# Designing a minibinder for Aeoliella ribosome hibernation promoting factor

Target, ribosome hibernation promoting factor from Aeoliella (possibly one domain of it): MQVRVSTRHGHLSEASKEKITKKVEKLRRLFDRLNDIQVVVDLKDEHNPIVEVQASAEKAKDFVASEKSTEMMAALDLVLDKLEKQLRRYKEKVVERHRDRDREGRQAESEYTADEEE

Starting minibinder: SREEIKRRLVRESRELVRILLESGAMSAAFAEDQTNAIAELAEAGNIEGLREVLERLERRYREAQ

The two are predicted to dock like this:
């Protein structure tokens, strides 16, 4: 998993980028197929930084959240809470679909294949 | 000289961070970050980065007046 932290309209210290990276890496424990996480800190209004995080997974949708706060790390915490909820919901849907398909079985797969021939 | 330019940019930037922090125009967390960024840019010899930081600090100072 690669984490990239960039700034828009300003500069952040490497120490702050490392803090951001370490916080963001906790998402790996929730969804191990994450392969790329991009963090953009927008400092156009330095009093109200905007943090946006995009988490990309192999053969899955991208997960995106953005928050503004008077403190950058508080905005990051809010973003990570949003992404955690998205990842948990996605993970549960994937697990339930695999279990449901295995039980409901080969019949559902057959119907899906026939639909693709249109 | 290049070293003199760098020292001047660092000095001016650090002074502005102090002024903005003490006046409440900059949060303690951001002031700490910018102080670290100034030191990192100076150690790397990145004059352009130091100039950009100073320009943004000067703008913030003018906005606070």
């Amino acid at each position: 998993m690669q984490v990239r932290v960039s700034t828009r309209h300003g500069h952040l210290s490497e120490a702050s980028k490392e803090k951001i990276t370490k916080k963001v890496e906790k998402l790996r424990r929730l969804f191990d197929r994450l392969n790329d996480i991009q963090v953009v800190v927008d400092l156009k209004d330095e009093h109200n930084p905007i943090v946006e995080v995009q988490a990309s997974a192999e053969k899955a949708k991208d997960f995106v959240a953005s928050e503004k706060s008077t403190e950058m790390m508080a905005a990051l915490d809010l973003v990570l809470d949003k992404l955690e909820k998205q990842l948990r919901r996605y993970k549960e849907k994937v697990v339930e679909r695999h279990r449901d398909r295995d039980r409901e079985g080969r019949q559902a797969e057959s119907e899906y294949t026939a639909d693709e021939e249109e | 000289s290049r070293e003199e330019i760098k020292r001047r940019l660092v000095r001016e930037s650090r002074e502005l961070v102090r002024i903005l922090l003490e006046s409440g125009a900059m949060s303690a967390a951001f002031a700490e970050d910018q102080t670290n960024a100034i030191a990192e840019l100076a150690e790397a010899g990145n004059i352009e980065g130091l100039r950009e930081v100073l320009e943004r600090l000067e703008r913030r100072y003018r906005e606070a007046q």

All the structures and binding outcomes here come from computation, and none has been measured.

## Position 60 and its partners in mutation

What does R60P, in the binder's third helix, do to the starting design?

Prediction: The modelled interaction gets much weaker, so the starting design remains the incumbent. Binder Arg60 rests against the target's loop residues Glu46 and His47, forming a salt bridge with the first and a hydrogen bond with the second. Proline can form neither and tends to disrupt helices, which may be why no reliable binding pose emerges.

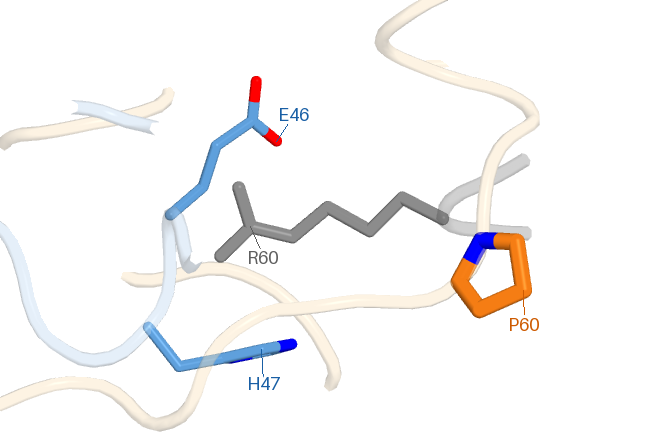
R60P laid onto the earlier pose beside target Glu46 and His47, with the old side chain gray, the new one orange and target residues blue. In every panel, a dashed line is a polar contact in that particular model; the text counts only contacts that most of the models share.

How does D33E/G49A/R60L fare?

Prediction: This candidate is dropped, its modelled interaction far weaker and its placement uncertain. In the incumbent, Asp33 on helix 2 lies against target Leu12 and hydrogen-bonds to Ser13 and Ser16, while binder Gly49 on helix 3 only grazes target His11. The longer glutamate may misplace the acidic group, and leucine cannot keep Arg60's salt bridge, but their effects cannot be separated.

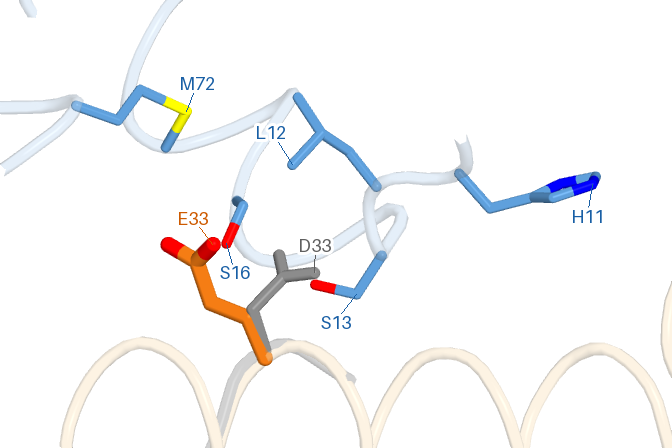
D33E overlaid on the earlier pose, near target Leu12, Ser13 and Ser16.

What about R60V by itself?

Prediction: Again the modelled interaction weakens sharply, and the incumbent stays. No dependable pose is found. Valine is short, branched and a modest helix former, so it probably cannot cover the distance to target Glu46 and His47.

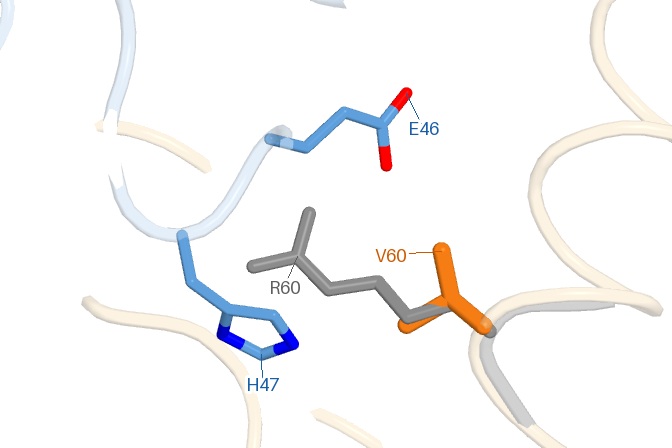
R60V placed on the earlier pose, with target Glu46 and His47.

## The faces of helices 2 and 3

What happens with E40N/V53A, one mutation on each helix?

Prediction: The pair makes the modelled interaction much weaker and is discarded. Binder Glu40 lies along target Ser13 and Glu14 and hydrogen-bonds to the Glu14 backbone, while binder Val53 leans on target His11. Both replacements are shorter, so either could leave a gap, though without a trustworthy pose this is only an inference.

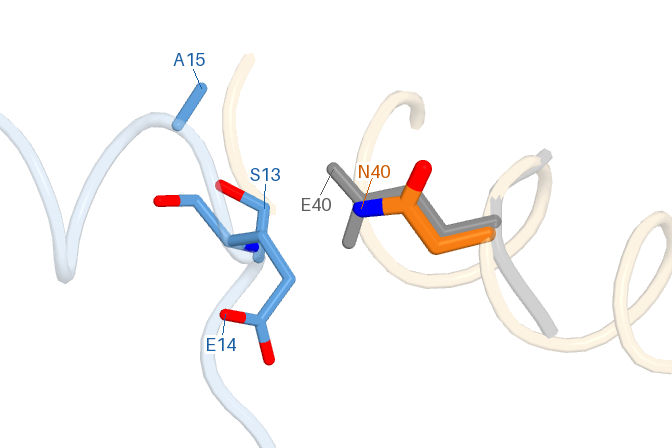
E40N superimposed on the earlier pose, near target Ser13, Glu14 and Ala15.

How does the target respond to D33Y/E40N/R56F?

Prediction: A far weaker modelled interaction leaves the incumbent in place. Binder Arg56, on helix 3, normally touches target His9 and Gly10, hydrogen-bonds to the backbones of His9 and Leu43, and pairs with Glu46. Phenylalanine offers none of that polar chemistry, and tyrosine is much bulkier than binder Asp33. Any of the mutations might account for the lack of a convincing pose.

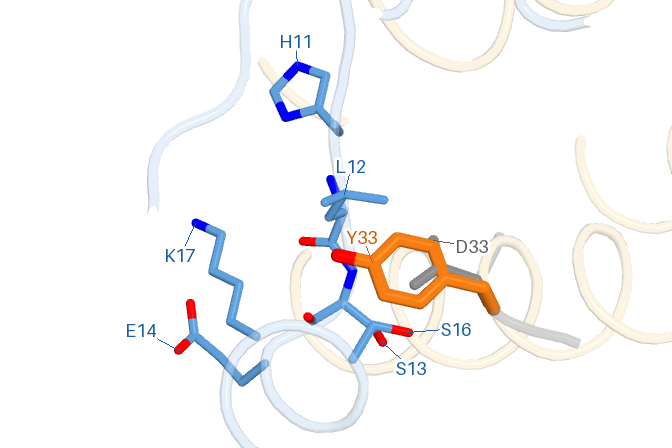
D33Y set on the earlier pose, near target His11, Leu12, Ser13 and Ser16.

What does G49Q change?

Prediction: The modelled interaction stays about the same, and the mutation is not kept. Glutamine only brushes target His11, as glycine did. Elsewhere, binder Glu52 loses its hydrogen bond to target His11, and binder Arg56 its bonds to target Leu43 and Glu46. The contacts do not explain why these losses cost so little.

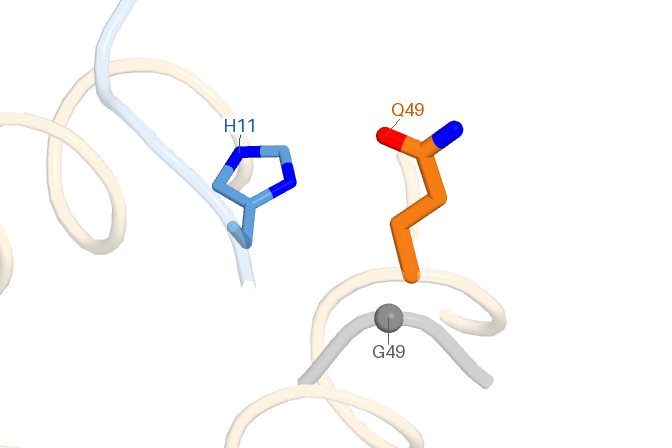
G49Q beside target His11.

Where does E40F/R56K/R60E lead?

Prediction: It leads to a much weaker modelled interaction, and the incumbent holds. No pose can be trusted. Binder Glu60 would put a negative charge near target Glu46, lysine has fewer hydrogen-bonding options than binder Arg56, and phenylalanine cannot match the polar side chain of binder Glu40. Each is a plausible cost, but none is tested alone.

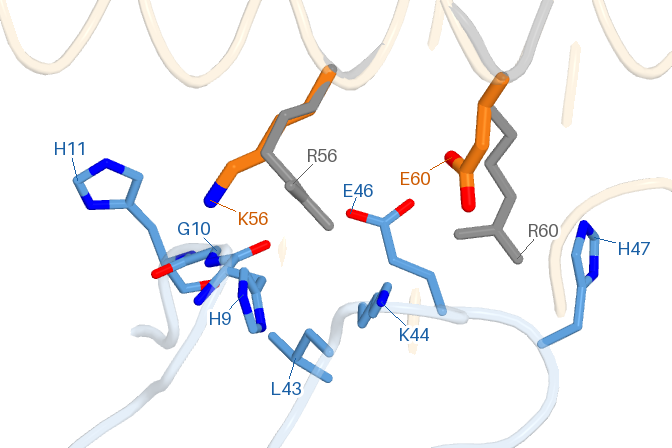
R56K and R60E laid onto the earlier pose, near target His9, Leu43, Glu46 and His47.

What is the effect of R60A alone?

Prediction: The modelled interaction becomes far weaker, so this candidate is set aside too. Alanine suits a helix, yet the binder still finds no reliable placement. That suggests the starting design depends on position 60 reaching target Glu46 and His47, and that keeping the helix intact is not enough.

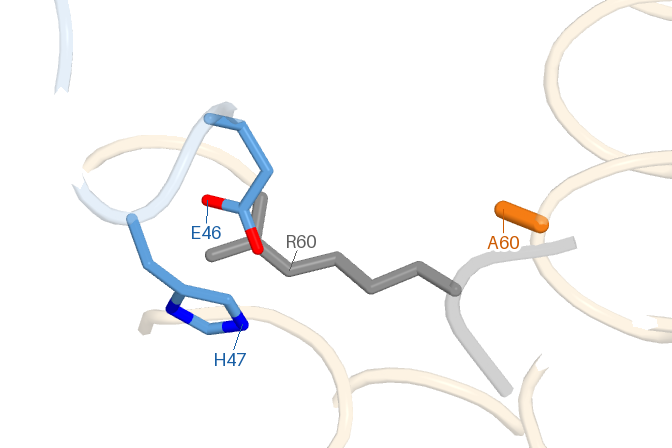
R60A with target Glu46 and His47.

## Position 37 and the rest of the binding face

What comes of E32A/A37V, both in helix 2?

Prediction: The modelled interaction gets stronger, and this candidate becomes the incumbent. Binder Ala37 touched only target Ser13, whereas valine fits against His11, Leu12 and Ser13, apparently filling spare room along that loop. Binder position 32 has no lasting target contact before or after. Valine is therefore the likelier cause, although the mutations are not tested separately and both carry forward.

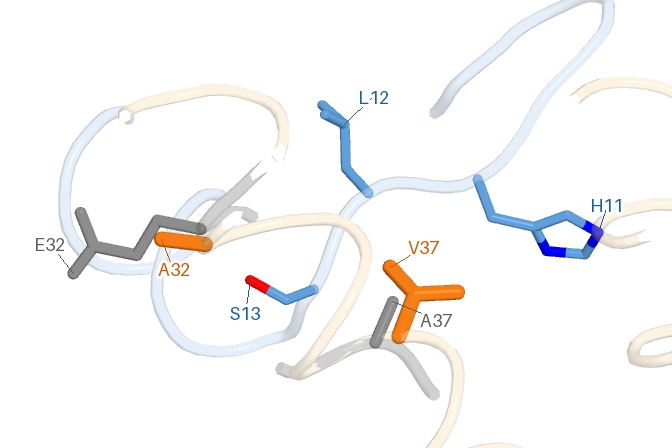
A37V and E32A, with target His11, Leu12 and Ser13.

On this new incumbent, how does V37Y/R60A do?

Prediction: The modelled interaction is weaker, and neither mutation is kept. Binder Tyr37 touches target His11 and Ser13 but loses Leu12. Binder Ala60 makes no steady contact, and Arg56 also loses its salt bridge to target Glu46. New contacts, including hydrogen bonds from the binder's Ala25 backbone to target His47 and from its Glu40 to the target's Ala15 backbone, evidently do not compensate.

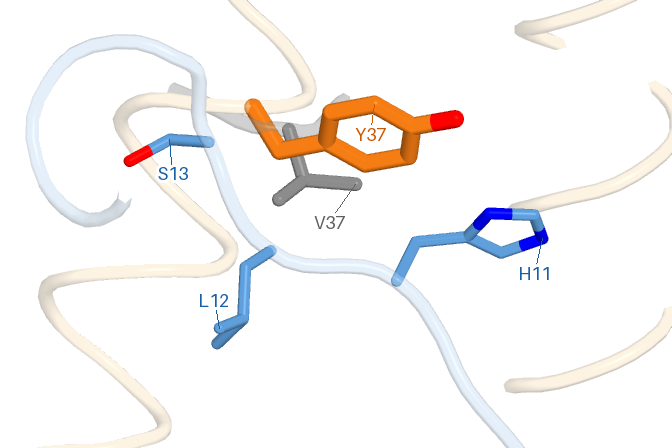
V37Y against target His11, Leu12 and Ser13.

And what does R60M do?

Prediction: Methionine strengthens the modelled interaction and joins the incumbent. The arginine's salt bridge and its contacts with target His47 disappear, but Met60 settles against target Glu46, and neighbouring binder Arg59 takes up a salt bridge with that glutamate. A long, flexible side chain may thus be enough when another residue supplies the charge. Val37 is also present, unlike in the earliest changes at position 60, so the comparison with them is imperfect.

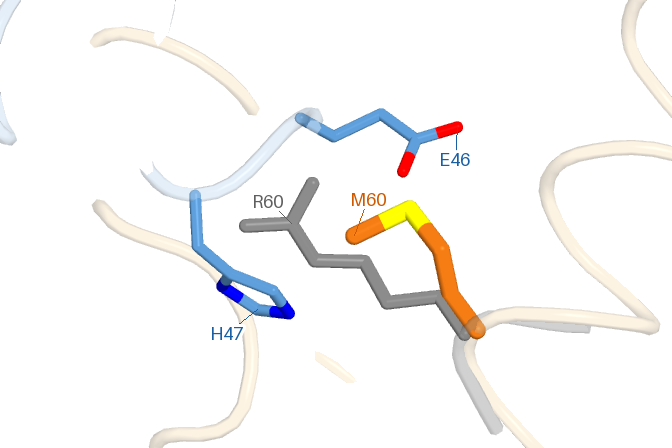
R60M next to target Glu46 and His47.

What follows from F30Y/D33F/V37A, all on helix 2?

Prediction: The modelled interaction turns much weaker, and the incumbent is unchanged. No credible pose remains. Phenylalanine cannot reproduce binder Asp33's side-chain hydrogen bonds to target Ser13 and Ser16, and alanine gives back the bulk of binder Val37. Tyrosine adds a hydroxyl to binder Phe30, which rests on target Glu46. The share due to each is unknown.

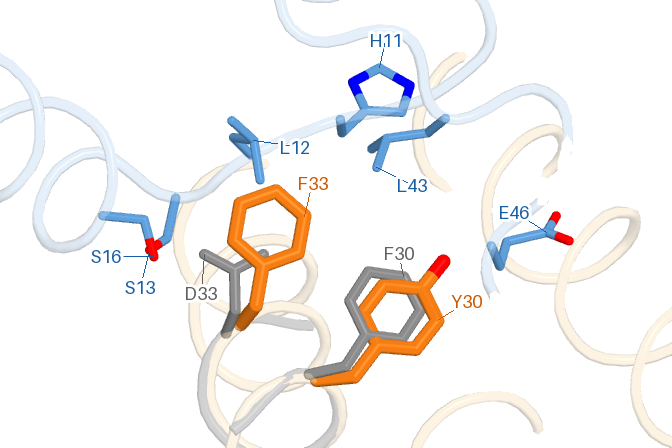
D33F and F30Y overlaid on the earlier pose, near target Ser13, Ser16, Leu43 and Glu46.

How does V37Y behave alone, with Met60 in place?

Prediction: It weakens the modelled interaction greatly, so valine stays. Tyrosine again touches target His11 and Ser13 while missing Leu12, and binder Glu52 and Val53 both lose contact with His11. This isolates position 37, and suggests that the ring is too large to sit along the loop without disturbing nearby contacts.

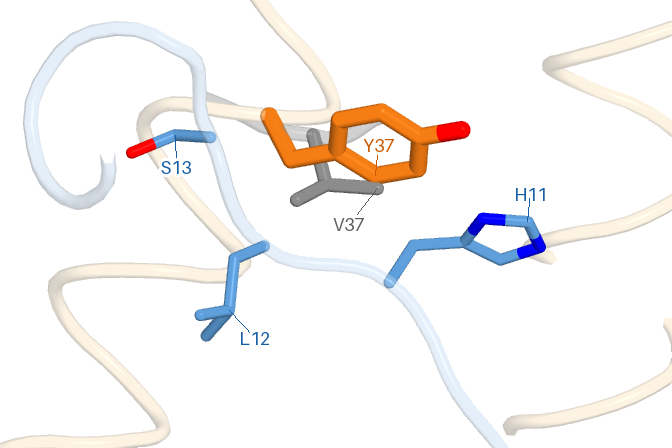
V37Y alongside target His11, Leu12 and Ser13.

## Around the target's His11, Glu14 and Glu46

What is the result of Q34N/E40V/R59N?

Prediction: With a far weaker modelled interaction and no settled pose, the candidate is rejected. Binder Gln34, on helix 2, hydrogen-bonds to the target's His11 backbone, which the shorter asparagine may not reach. Binder Asn59 cannot form a salt bridge with target Glu46. Valine removes binder Glu40's negative charge from beside target Glu14, but probably its backbone hydrogen bond as well.

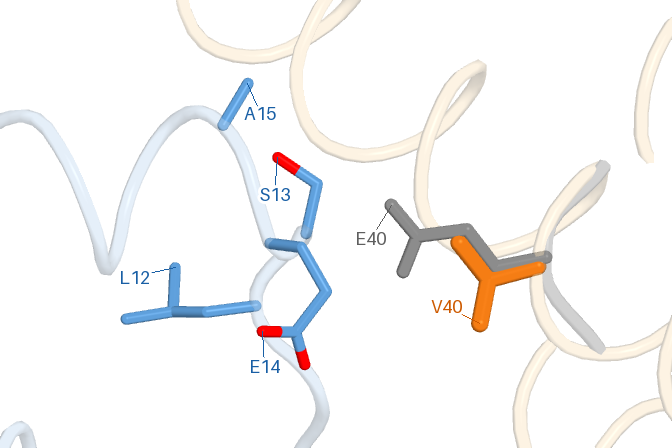
E40V placed on the earlier pose, near target Ser13, Glu14 and Ala15.

What does Q34R/V53I/M60R bring?

Prediction: The modelled interaction grows stronger, and all three mutations enter the incumbent. Binder Arg34 keeps the hydrogen bond to the target's His11 backbone and adds a salt bridge to Glu46. The restored Arg60 also pairs with Glu46 and lies against His47, while binder Ile53 makes only faint contact with target His11.

Elsewhere, binder Ser27 and Glu63 gain hydrogen bonds to target Glu71 and His47 respectively, and binder Leu41 meets target His11. Binder Asp33 loses its packing but keeps its hydrogen bonds, and Glu52 loses its bond to target His11. More positive charge around Glu46 is a reasonable explanation for the gain, though no single mutation can be credited.

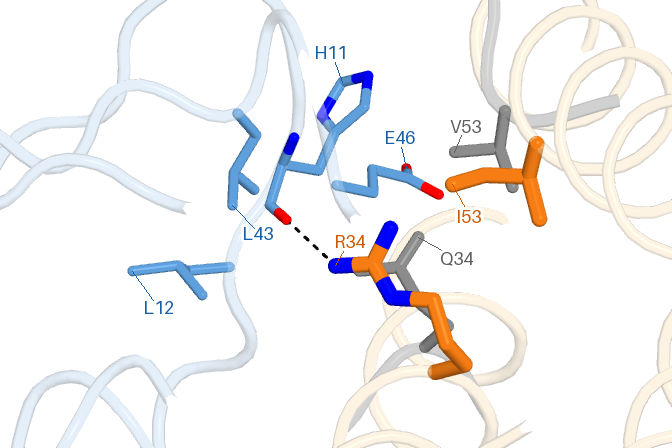
Q34R and V53I, with target His11, Leu12, Leu43 and Glu46.

What about F30M?

Prediction: The modelled interaction gets weaker, and the incumbent keeps phenylalanine. Its ring rests on target Glu46, which methionine scarcely reaches. Binder Ile53 gains packing on target His11, but that seems not to make up for the ring's broad surface.

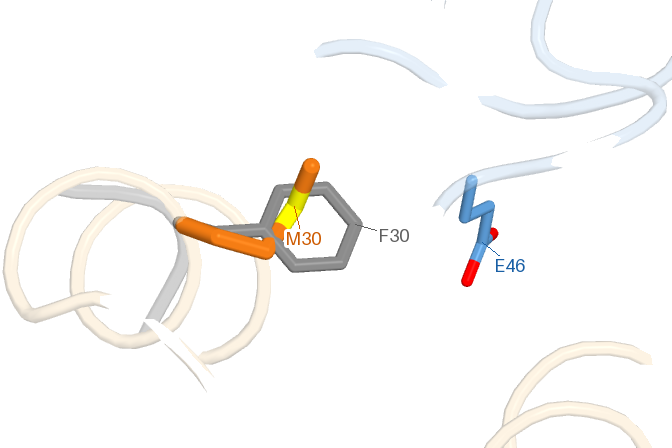
F30M beside target Glu46.

## What this target wants from a binder

The best design carries E32A/Q34R/A37V/V53I relative to the start. Its modelled interaction is far stronger, and its interface is predicted with confidence.

Final sequence: SREEIKRRLVRESRELVRILLESGAMSAAFAADRTNVIAELAEAGNIEGLREILERLERRYREAQ

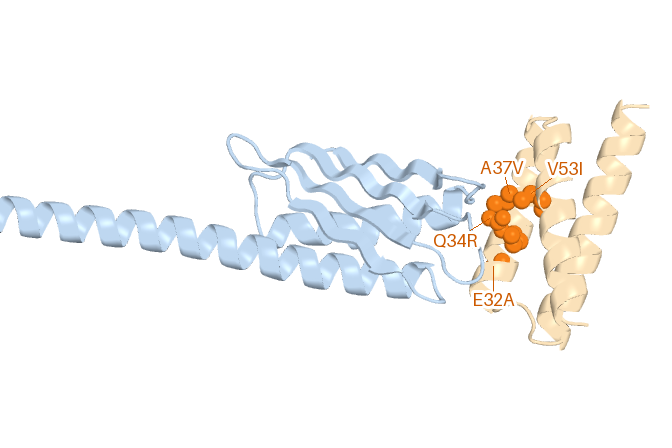
The whole final complex, with the target pale blue, the binder pale orange and side chains that differ from the start as orange spheres.

Around the target's Glu46 and His47, the predictions favor long, positively charged side chains. Binder Arg34, Arg56 and Arg60 all pair with Glu46, and Arg34 and Arg56 also hydrogen-bond to the target backbone. Phe30 is preferred over methionine for packing on Glu46. Methionine can serve at position 60, with Arg59 supplying a salt bridge, but proline, valine and alanine there each greatly weaken the starting design's modelled interaction.

Along the target's His11 to Ser16, the predictions favor a compact hydrophobic residue at binder position 37, where valine fits and tyrosine is best avoided. They also support keeping binder Asp33 and Glu40 as hydrogen-bond partners for this stretch. Every candidate that replaces either is predicted to bind far more weakly, although always with other mutations present. Binder Ser27, Leu41 and Glu63 add contacts whose individual value is untested, and glutamine at position 49 offers no predicted gain.